# Mutating a minibinder against a cupin barrel protein

The target was a Cupin 2 conserved barrel domain-containing protein from Bacteria candidate phyla.

Target sequence: MNVQKVIKELKEKYPNGNIIENKNSQGITTEIICEVITSQKNPDESRAIAVIDSSVIHYHKVITETYKVLKGNFTVIKYTAEKKIFEEIELNAGDFVVMKPGELHSNIGKETWVEVVSTPAWFIEDFINLDILLKKYTSKDK

Starting minibinder: MSEDEELLEIVKEALRKIRDEEGVEELDDDDLDEFARWSINMLRQYEGMSNEEILEFIVEQFREVLQ

Backbone model:
């Protein structure tokens, strides 16, 4: 994605938002998150704008996330407990999807703008990165 | 070595010990490096986390990932 342009647009639209830039292990930006309403302001519900190329495969321990596509195309990939792909959900602007606690998923876009509403409000301890394990499980089918 | 590179090596050593304790042979050192780098980058964006808090957080998350 065009990182500098995205950050500029987020700051113009959400001047009080907190910008978080996620990178893969090679230092390539995979998503940019603008926290609009945090747990400090509302512990029951948070709101962020995420601009997404890709996410790690992950799940949430207690948080329900609602993704609403604002701009571009978005794909949510869902995985079984055995770490195999069982569903691919393609979304366009105006579409939404709910990710419940424990649902293993990853996200794919191309500079895609997504509103993320989290109930209860998002906190880092709830996010469990399973990318490292998924690689070993998915290769077992060779 | 910078503080950042030192933290990365400390985290990787801790993850190697946990991997060996849990007997997870499928995770090689490159896997642990990738998890450590991603986790440190994510956590550094939170105000007020010390290197010690980052280490403890990553260790706890990795144990949860292995369960």
């Amino acid at each position: 994605m065009n990182v500098q342009k995205v950050i500029k647009e987020l700051k113009e639209k959400y001047p009080n938002g907190n910008i978080i830039e996620n990178k893969n292990s090679q230092g390539i930006t995979t998503e940019i998150i603008c926290e609009v309403i945090t747990s400090q302001k509302n512990p029951d519900e948070s709101r962020a704008i995420a601009v997404i190329d890709s996410s790690v495969i992950h799940y949430h321990k207690v948080i329900t996330e609602t993704y609403k596509v604002l701009k571009g195309n978005f794909t949510v990939i869902k995985y079984t407990a055995e770490k195999k792909i069982f569903e691919e959900i393609e979304l366009n602007a105006g579409d939404f999807v709910v990710m419940k606690p424990g649902e293993l998923h990853s996200n794919i876009g191309k500079e895609t703008w997504v509103e993320v509403v989290s109930t209860p409000a998002w906190f880092i301890e709830d996010f469990i990165n399973l990318d490292i394990l998924l690689k070993k499980y998915t290769s077992k089918d060779k | 070595m910078s503080e950042d590179e030192e933290l990365l090596e400390i985290v990787k050593e801790a993850l190697r010990k946990i991997r060996d304790e849990e007997g997870v042979e499928e995770l090689d050192d490159d896997d642990l490096d990738e998890f450590a780098r991603w986790s440190i980058n994510m956590l550094r964006q939170y105000e007020g986390m010390s290197n010690e808090e980052i280490l403890e957080f990553i260790v706890e998350q990795f144990r949860e990932v292995l369960q």

Every structure here was computed, and every statement about binding rests on a prediction for the modelled interface, not on a measurement.

## 1. Leu27→Lys, Glu34→Asp and Gln45→Arg

The binder's Leu27, in a loop, rested against target Ile132 and Leu133. On helix 2, Glu34 touched target Ser25 and formed a salt bridge with Lys135, close to the similarly charged Asp131. Gln45 lay against target Ile20 and Glu21, hydrogen bonding to the latter's backbone.

Together, the mutations were predicted to weaken binding severely, and the starting design remained the incumbent. The candidate could not be placed reliably on the target. Putting a charge against a hydrophobic patch may have hurt, but no single mutation could be blamed.

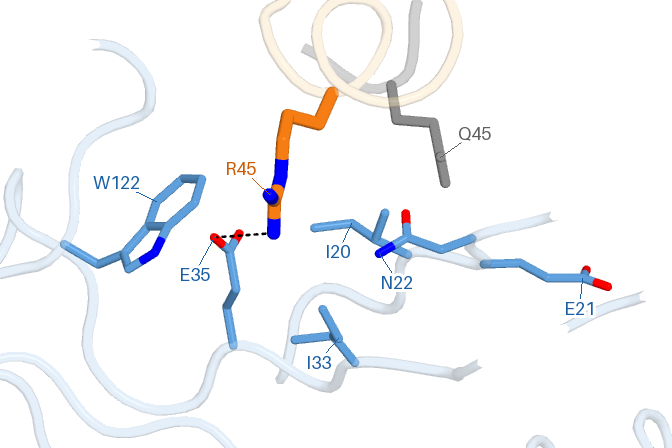
Gln45→Arg near target Ile20, Glu21 and Trp122, with the old side chain gray, the new one orange and target residues blue. Only one of the repeated predictions is pictured each time, with dashes for its possible hydrogen bonds; only those that persist from model to model count as bonds in the text.

## 2. Glu34→Ala, Phe35→Tyr and Ser39→Met

All of these sat on helix 2. Glu34 held the salt bridge to target Lys135, Phe35 leaned on target Asn129 and Ile132, and Ser39 had no lasting contact.

This candidate was predicted to strengthen binding and became the incumbent. Ala34 only grazed target Ser25, Tyr35 kept its predecessor's partners, and Met39 reached target Asn129. The binder's Asp31 took over the bridge to Lys135, while its Met42 and Leu43 gained contact with target Phe127 and Ile124, respectively. Better packing and the removal of an acid near target Asp131 could each have helped, though the credit could not be divided.

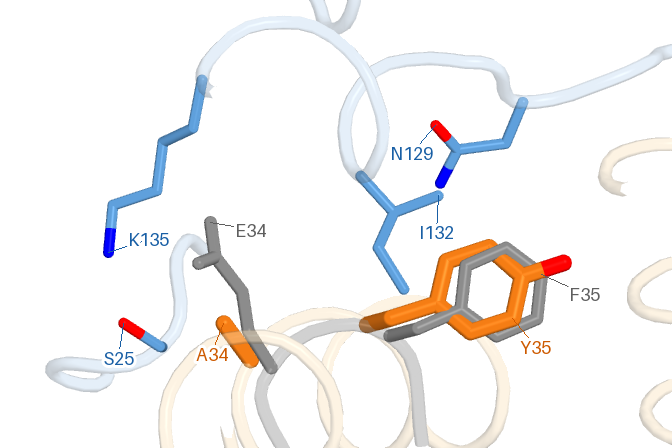
Phe35→Tyr and Glu34→Ala with target Ser25, Asn129, Ile132 and Lys135.

## 3. Val65→Met

Val65, on helix 3, nestled against target Leu130 and Leu133.

Methionine was predicted to weaken binding, so the incumbent stood. It kept those leucines and added target Ile128, but the binder's Gln61 lost Ile128 and its hydrogen bond to the target Phe127 backbone. Binder Arg37 also left target Ser25. The longer side chain probably crowded its neighbour off a more valuable site.

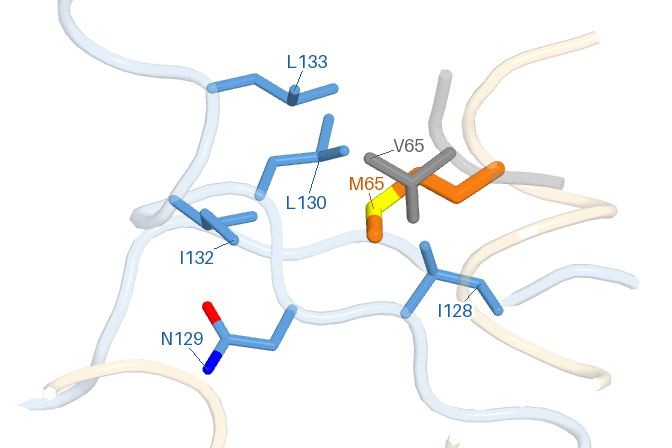
Val65→Met among target Ile128, Leu130 and Leu133.

## 4. Trp38→Tyr

Trp38 projected from helix 2 onto target Val56, Phe127 and Asn129.

With tyrosine, the prediction was for stronger binding, and the mutation was carried forward. The smaller ring retained Val56 and Phe127 and gave up Asn129. The contacts alone did not explain the gain, although a slimmer aromatic may have let the helix seat more comfortably.

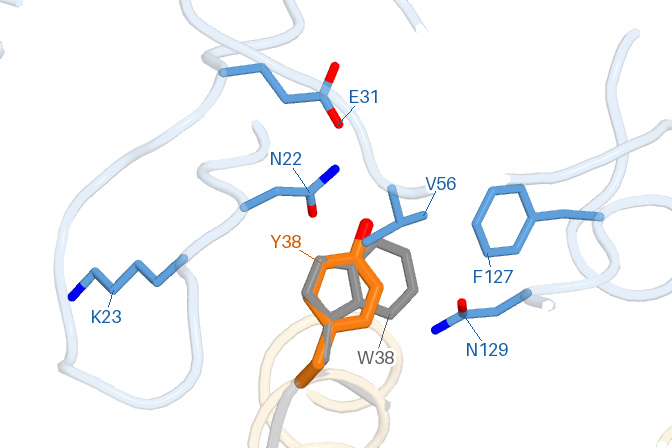
Trp38→Tyr beside target Val56, Phe127 and Asn129.

## 5. Gln61→Asn

From helix 3, the binder's Gln61 hydrogen bonded to the target backbone at Phe127 and Asn129 and lay across Ile128.

Shortening it was predicted to weaken binding sharply, and the incumbent was kept. Asn61 still made the same interactions, but binder Glu64 lost its salt bridge with target Lys61 and touched Ile128 instead. Asparagine is a methylene shorter, so reaching the same backbone may have pulled helix 3 out of position.

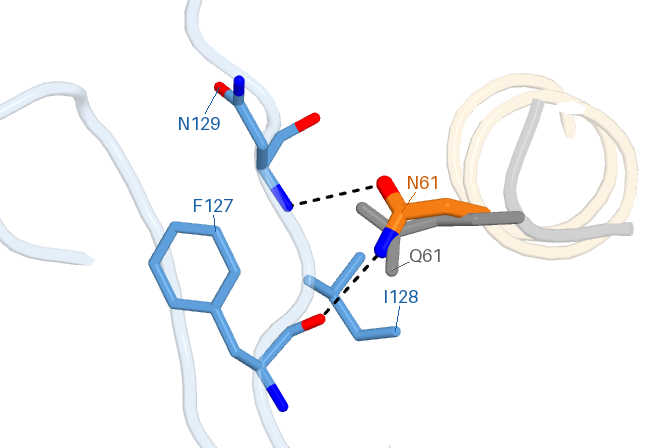
Gln61→Asn against target Phe127, Ile128 and Asn129.

## 6. Met42→Leu, Gln61→Arg and Leu66→Phe

Met42, on helix 2, covered target Ile124 and Phe127. Gln61 was bonded to the target backbone, and Leu66, near the end of helix 3, just brushed target Leu133.

Predicted binding weakened greatly, leaving the incumbent in place. Leu42 and Phe66 had the same partners as before, and binder Tyr38 picked up target Asn22. Arg61, however, lost the backbone hydrogen bonds and brought a positive charge near target Lys61. That made it the likeliest culprit, though it was not tested alone.

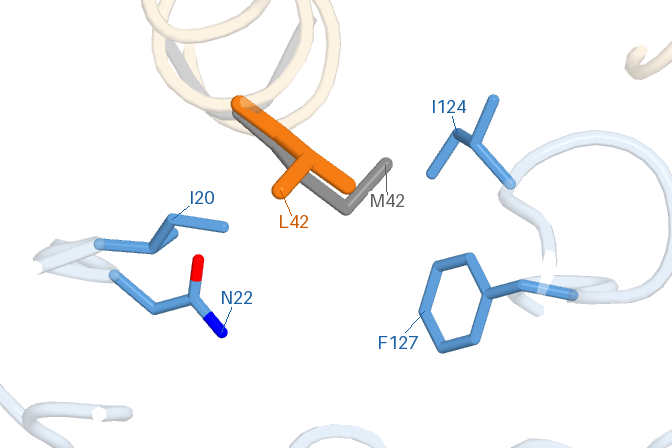
Met42→Leu with target Ile20, Asn22, Ile124 and Phe127.

## 7. Leu66→Glu

Leu66 had only a glancing contact with target Leu133.

Glutamate here was predicted to weaken binding drastically and was dropped. No dependable bound arrangement emerged. So marginal a contact hardly accounted for the loss; perhaps the leucine supported the binder's own fold, or a carboxylate was poorly tolerated beside the hydrophobic patch.

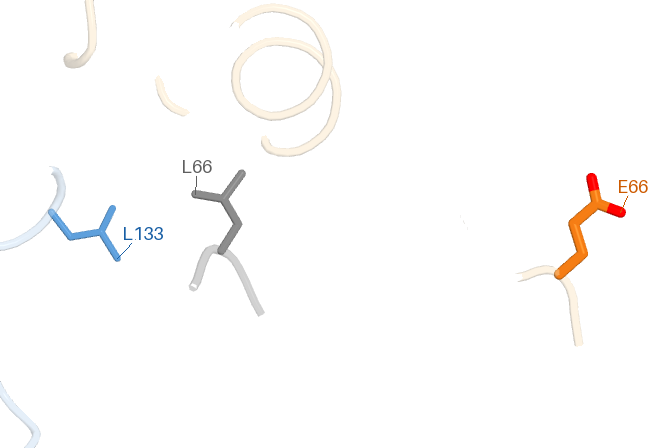
Leu66→Glu near target Leu133, with the variant laid onto the earlier design's pose.

## 8. Phe62→Gln, Glu64→Met and Leu66→Met

On helix 3, Phe62 and Leu66 skimmed target Ile132 and Leu133, respectively, while Glu64 paired with target Lys61.

The combination was predicted to weaken binding heavily, and the incumbent stayed. Again the modelled placement was too uncertain to read. Methionine could not replace the salt bridge, and losing the phenylalanine may have loosened the binder's core, but these effects could not be separated.

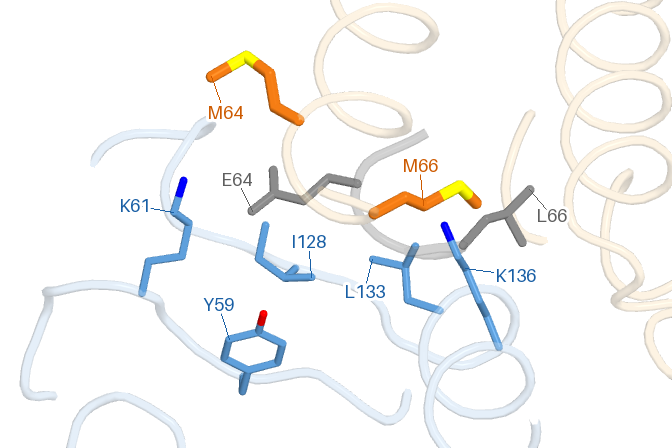
Glu64→Met and Leu66→Met near target Tyr59, Lys61, Ile128 and Leu133.

## 9. Met39→Ile

Met39 stretched from helix 2 to target Asn129.

A large weakening of binding was predicted for isoleucine, so methionine was retained. Ile39 scarcely reached Asn129, and binder Gln61 lost its hydrogen bond to that residue's backbone. A new hydrogen bond from binder Glu64 to target Tyr59 evidently did not compensate. The site seemed to suit a long, flexible side chain better than a short, β-branched one.

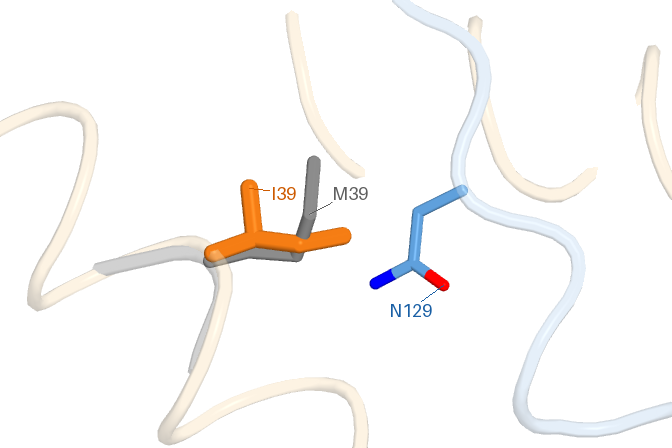
Met39→Ile next to target Asn129.

## 10. Leu27→Trp

In the incumbent, the loop residue Leu27 touched target Ile132, Leu133 and Lys136.

Tryptophan was predicted to weaken binding and was not adopted. It stayed on Ile132 and Leu133 and even hydrogen bonded to the Ile132 backbone, but it lost Lys136. The broad, rigid indole may have fitted this helical surface less closely than leucine.

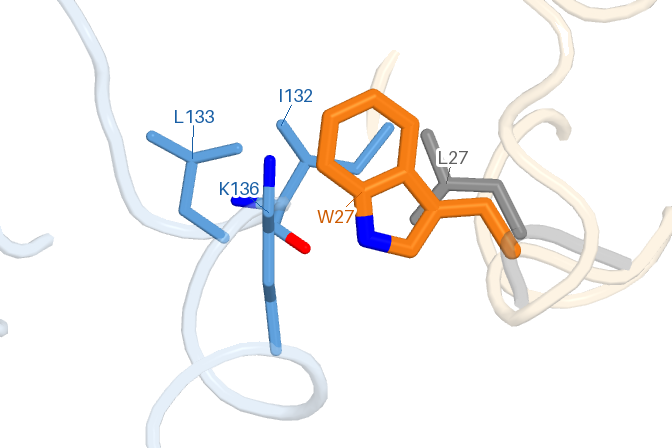
Leu27→Trp against target Ile132, Leu133 and Lys136.

## 11. Met42→Lys

Met42 lay over the hydrophobic side chains of target Ile124 and Phe127.

Predicted binding was essentially unchanged, and the incumbent kept its place. Lys42 preserved that packing and added a hydrogen bond to target Asn22. Its aliphatic stem apparently stood in for methionine, with the new bond perhaps offsetting the cost of partly burying a charge.

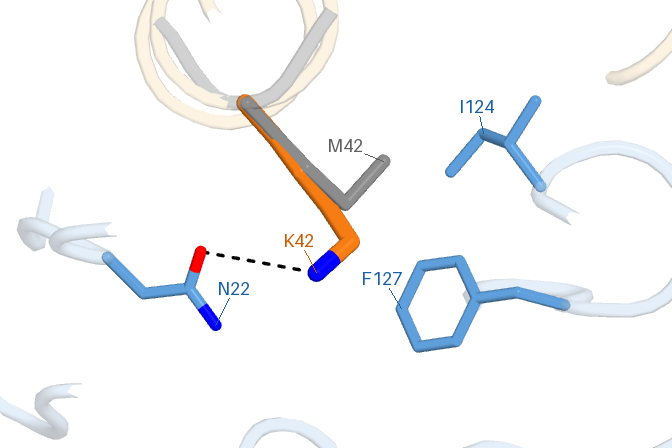
Met42→Lys with target Asn22, Ile124 and Phe127.

## 12. Leu43→Val

Leu43, further along helix 2, sat against target Ile124.

Trimming it to valine was predicted to strengthen binding, giving a new incumbent. Val43 still met Ile124, while binder Gln45 lost its packing against target Glu21. No added contact explained the improvement; the smaller side chain may simply have relieved crowding.

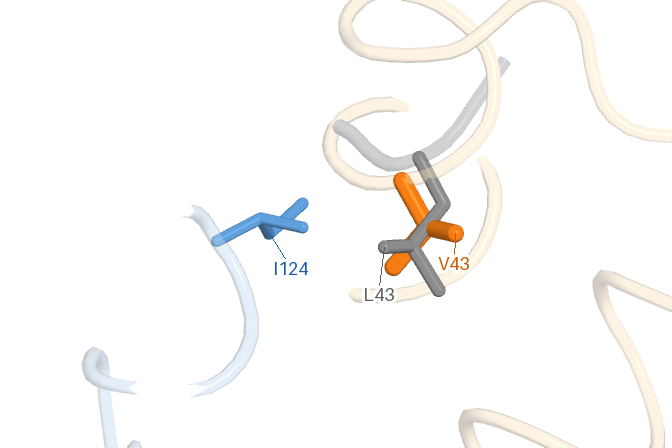
Leu43→Val beside target Ile124.

## 13. Gln61→Asn

With Val43 now present, Gln61 still touched target Ile128 and bonded to the backbone of Phe127 and Asn129.

Asparagine was again predicted to weaken binding, though less steeply, and the incumbent held. This time the bond to Asn129 disappeared, and binder Tyr38 gained contact with target Phe127. As before, binder Glu64 traded its salt bridge with target Lys61 for contact with Ile128. That recurring shift suggested that glutamine's length let the backbone bonds and the salt bridge coexist.

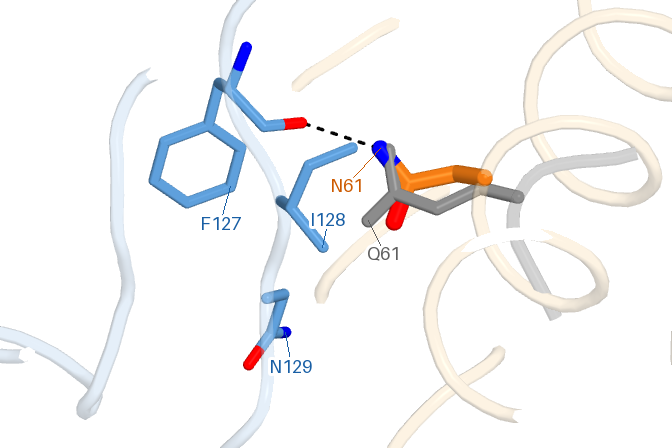
Gln61→Asn alongside target Phe127, Ile128 and Asn129.

## 14. Lys17→Glu

Lys17, on helix 1, made no persistent contact with the target.

Reversing its charge left predicted binding about level, and the mutation was not carried forward. Glu17 stayed clear of the target too, presumably too distant for its charge to matter.

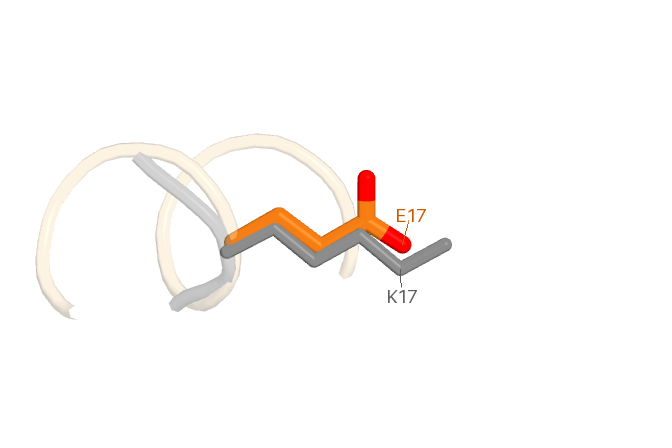
Lys17→Glu, with no target residue close enough to be drawn.

## 15. Ser2→Thr

Ser2 lay in the loop at the binder's N-terminus, off the interface.

Threonine made no appreciable difference to predicted binding, so the incumbent remained. It found no target partner either, and an extra methyl group there probably had little to influence.

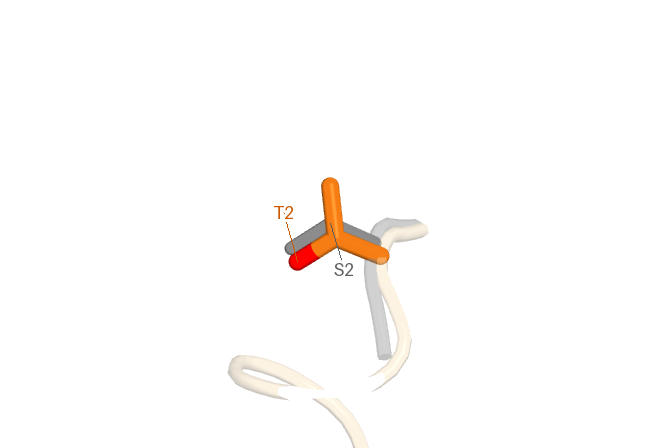
Ser2→Thr, with no target residue near enough to show.

## 16. Tyr46→Arg

At the end of helix 2, Tyr46 spread across target Ile20, Trp122 and Ile124.

The swap was predicted to weaken binding and was set aside. Arg46 kept Ile124 and formed a salt bridge with target Glu35, while binder Tyr38 gained target Asn129. However, the arginine let go of Ile20 and Trp122. An aromatic ring covering this hydrophobic patch was apparently worth more than the ion pair.

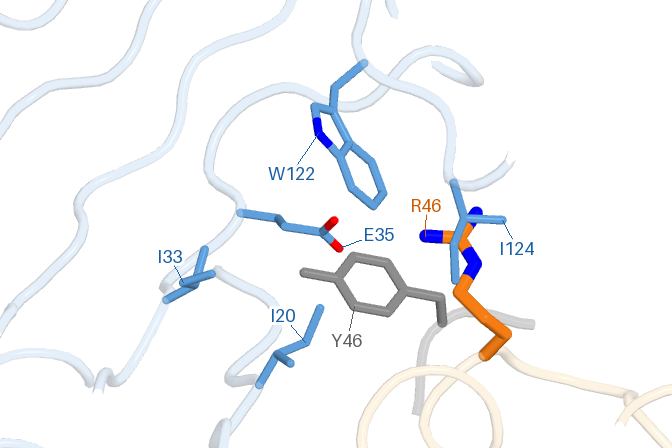
Tyr46→Arg among target Ile20, Glu35, Trp122 and Ile124.

## What this target wants from a binder

The best design was candidate 12, carrying Glu34→Ala, Phe35→Tyr, Trp38→Tyr, Ser39→Met and Leu43→Val. It was predicted to bind far more strongly than the starting design, with a confidently modelled interface.

Final minibinder: MSEDEELLEIVKEALRKIRDEEGVEELDDDDLDAYARYMINMVRQYEGMSNEEILEFIVEQFREVLQ

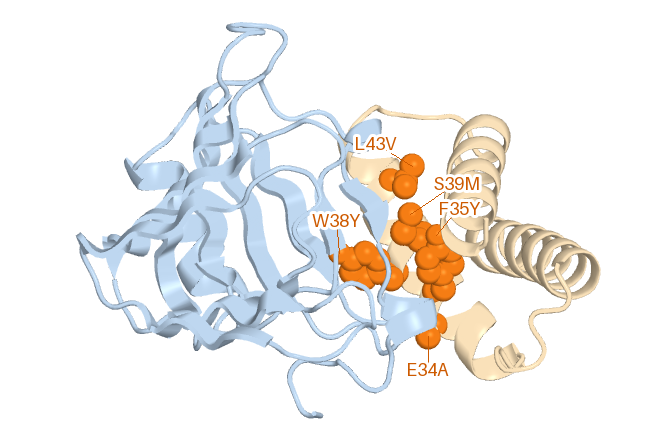
The final complex, with the target pale blue, the binder pale orange and side chains that differ from the start as orange spheres.

On helix 2, the predictions favored well-sized side chains over sheer bulk: tyrosine at 38 against target Val56, a long methionine at 39 reaching Asn129, and compact valine at 43 on Ile124. They also favored an aromatic at 46 over target Ile20, Trp122 and Ile124. Position 42 accepted methionine or lysine across target Ile124 and Phe127. Ala34 and Tyr35 were supported only as part of a group.

On helix 3, the predictions favored glutamine at 61, bonded to the target backbone at Phe127 and Asn129, with the binder's Glu64 paired to target Lys61. The target's Leu130, Ile132 and Leu133 were best met by modest aliphatic residues, namely the binder's Val65 and its loop residue Leu27.

The predictions argued against shortening Gln61, branching at 39, enlarging 27 or 65, and placing charges at 46 or 66. Several of those candidates gained a hydrogen bond, salt bridge or packing contact, yet were still predicted to bind more weakly, probably because they disturbed the close fit already there.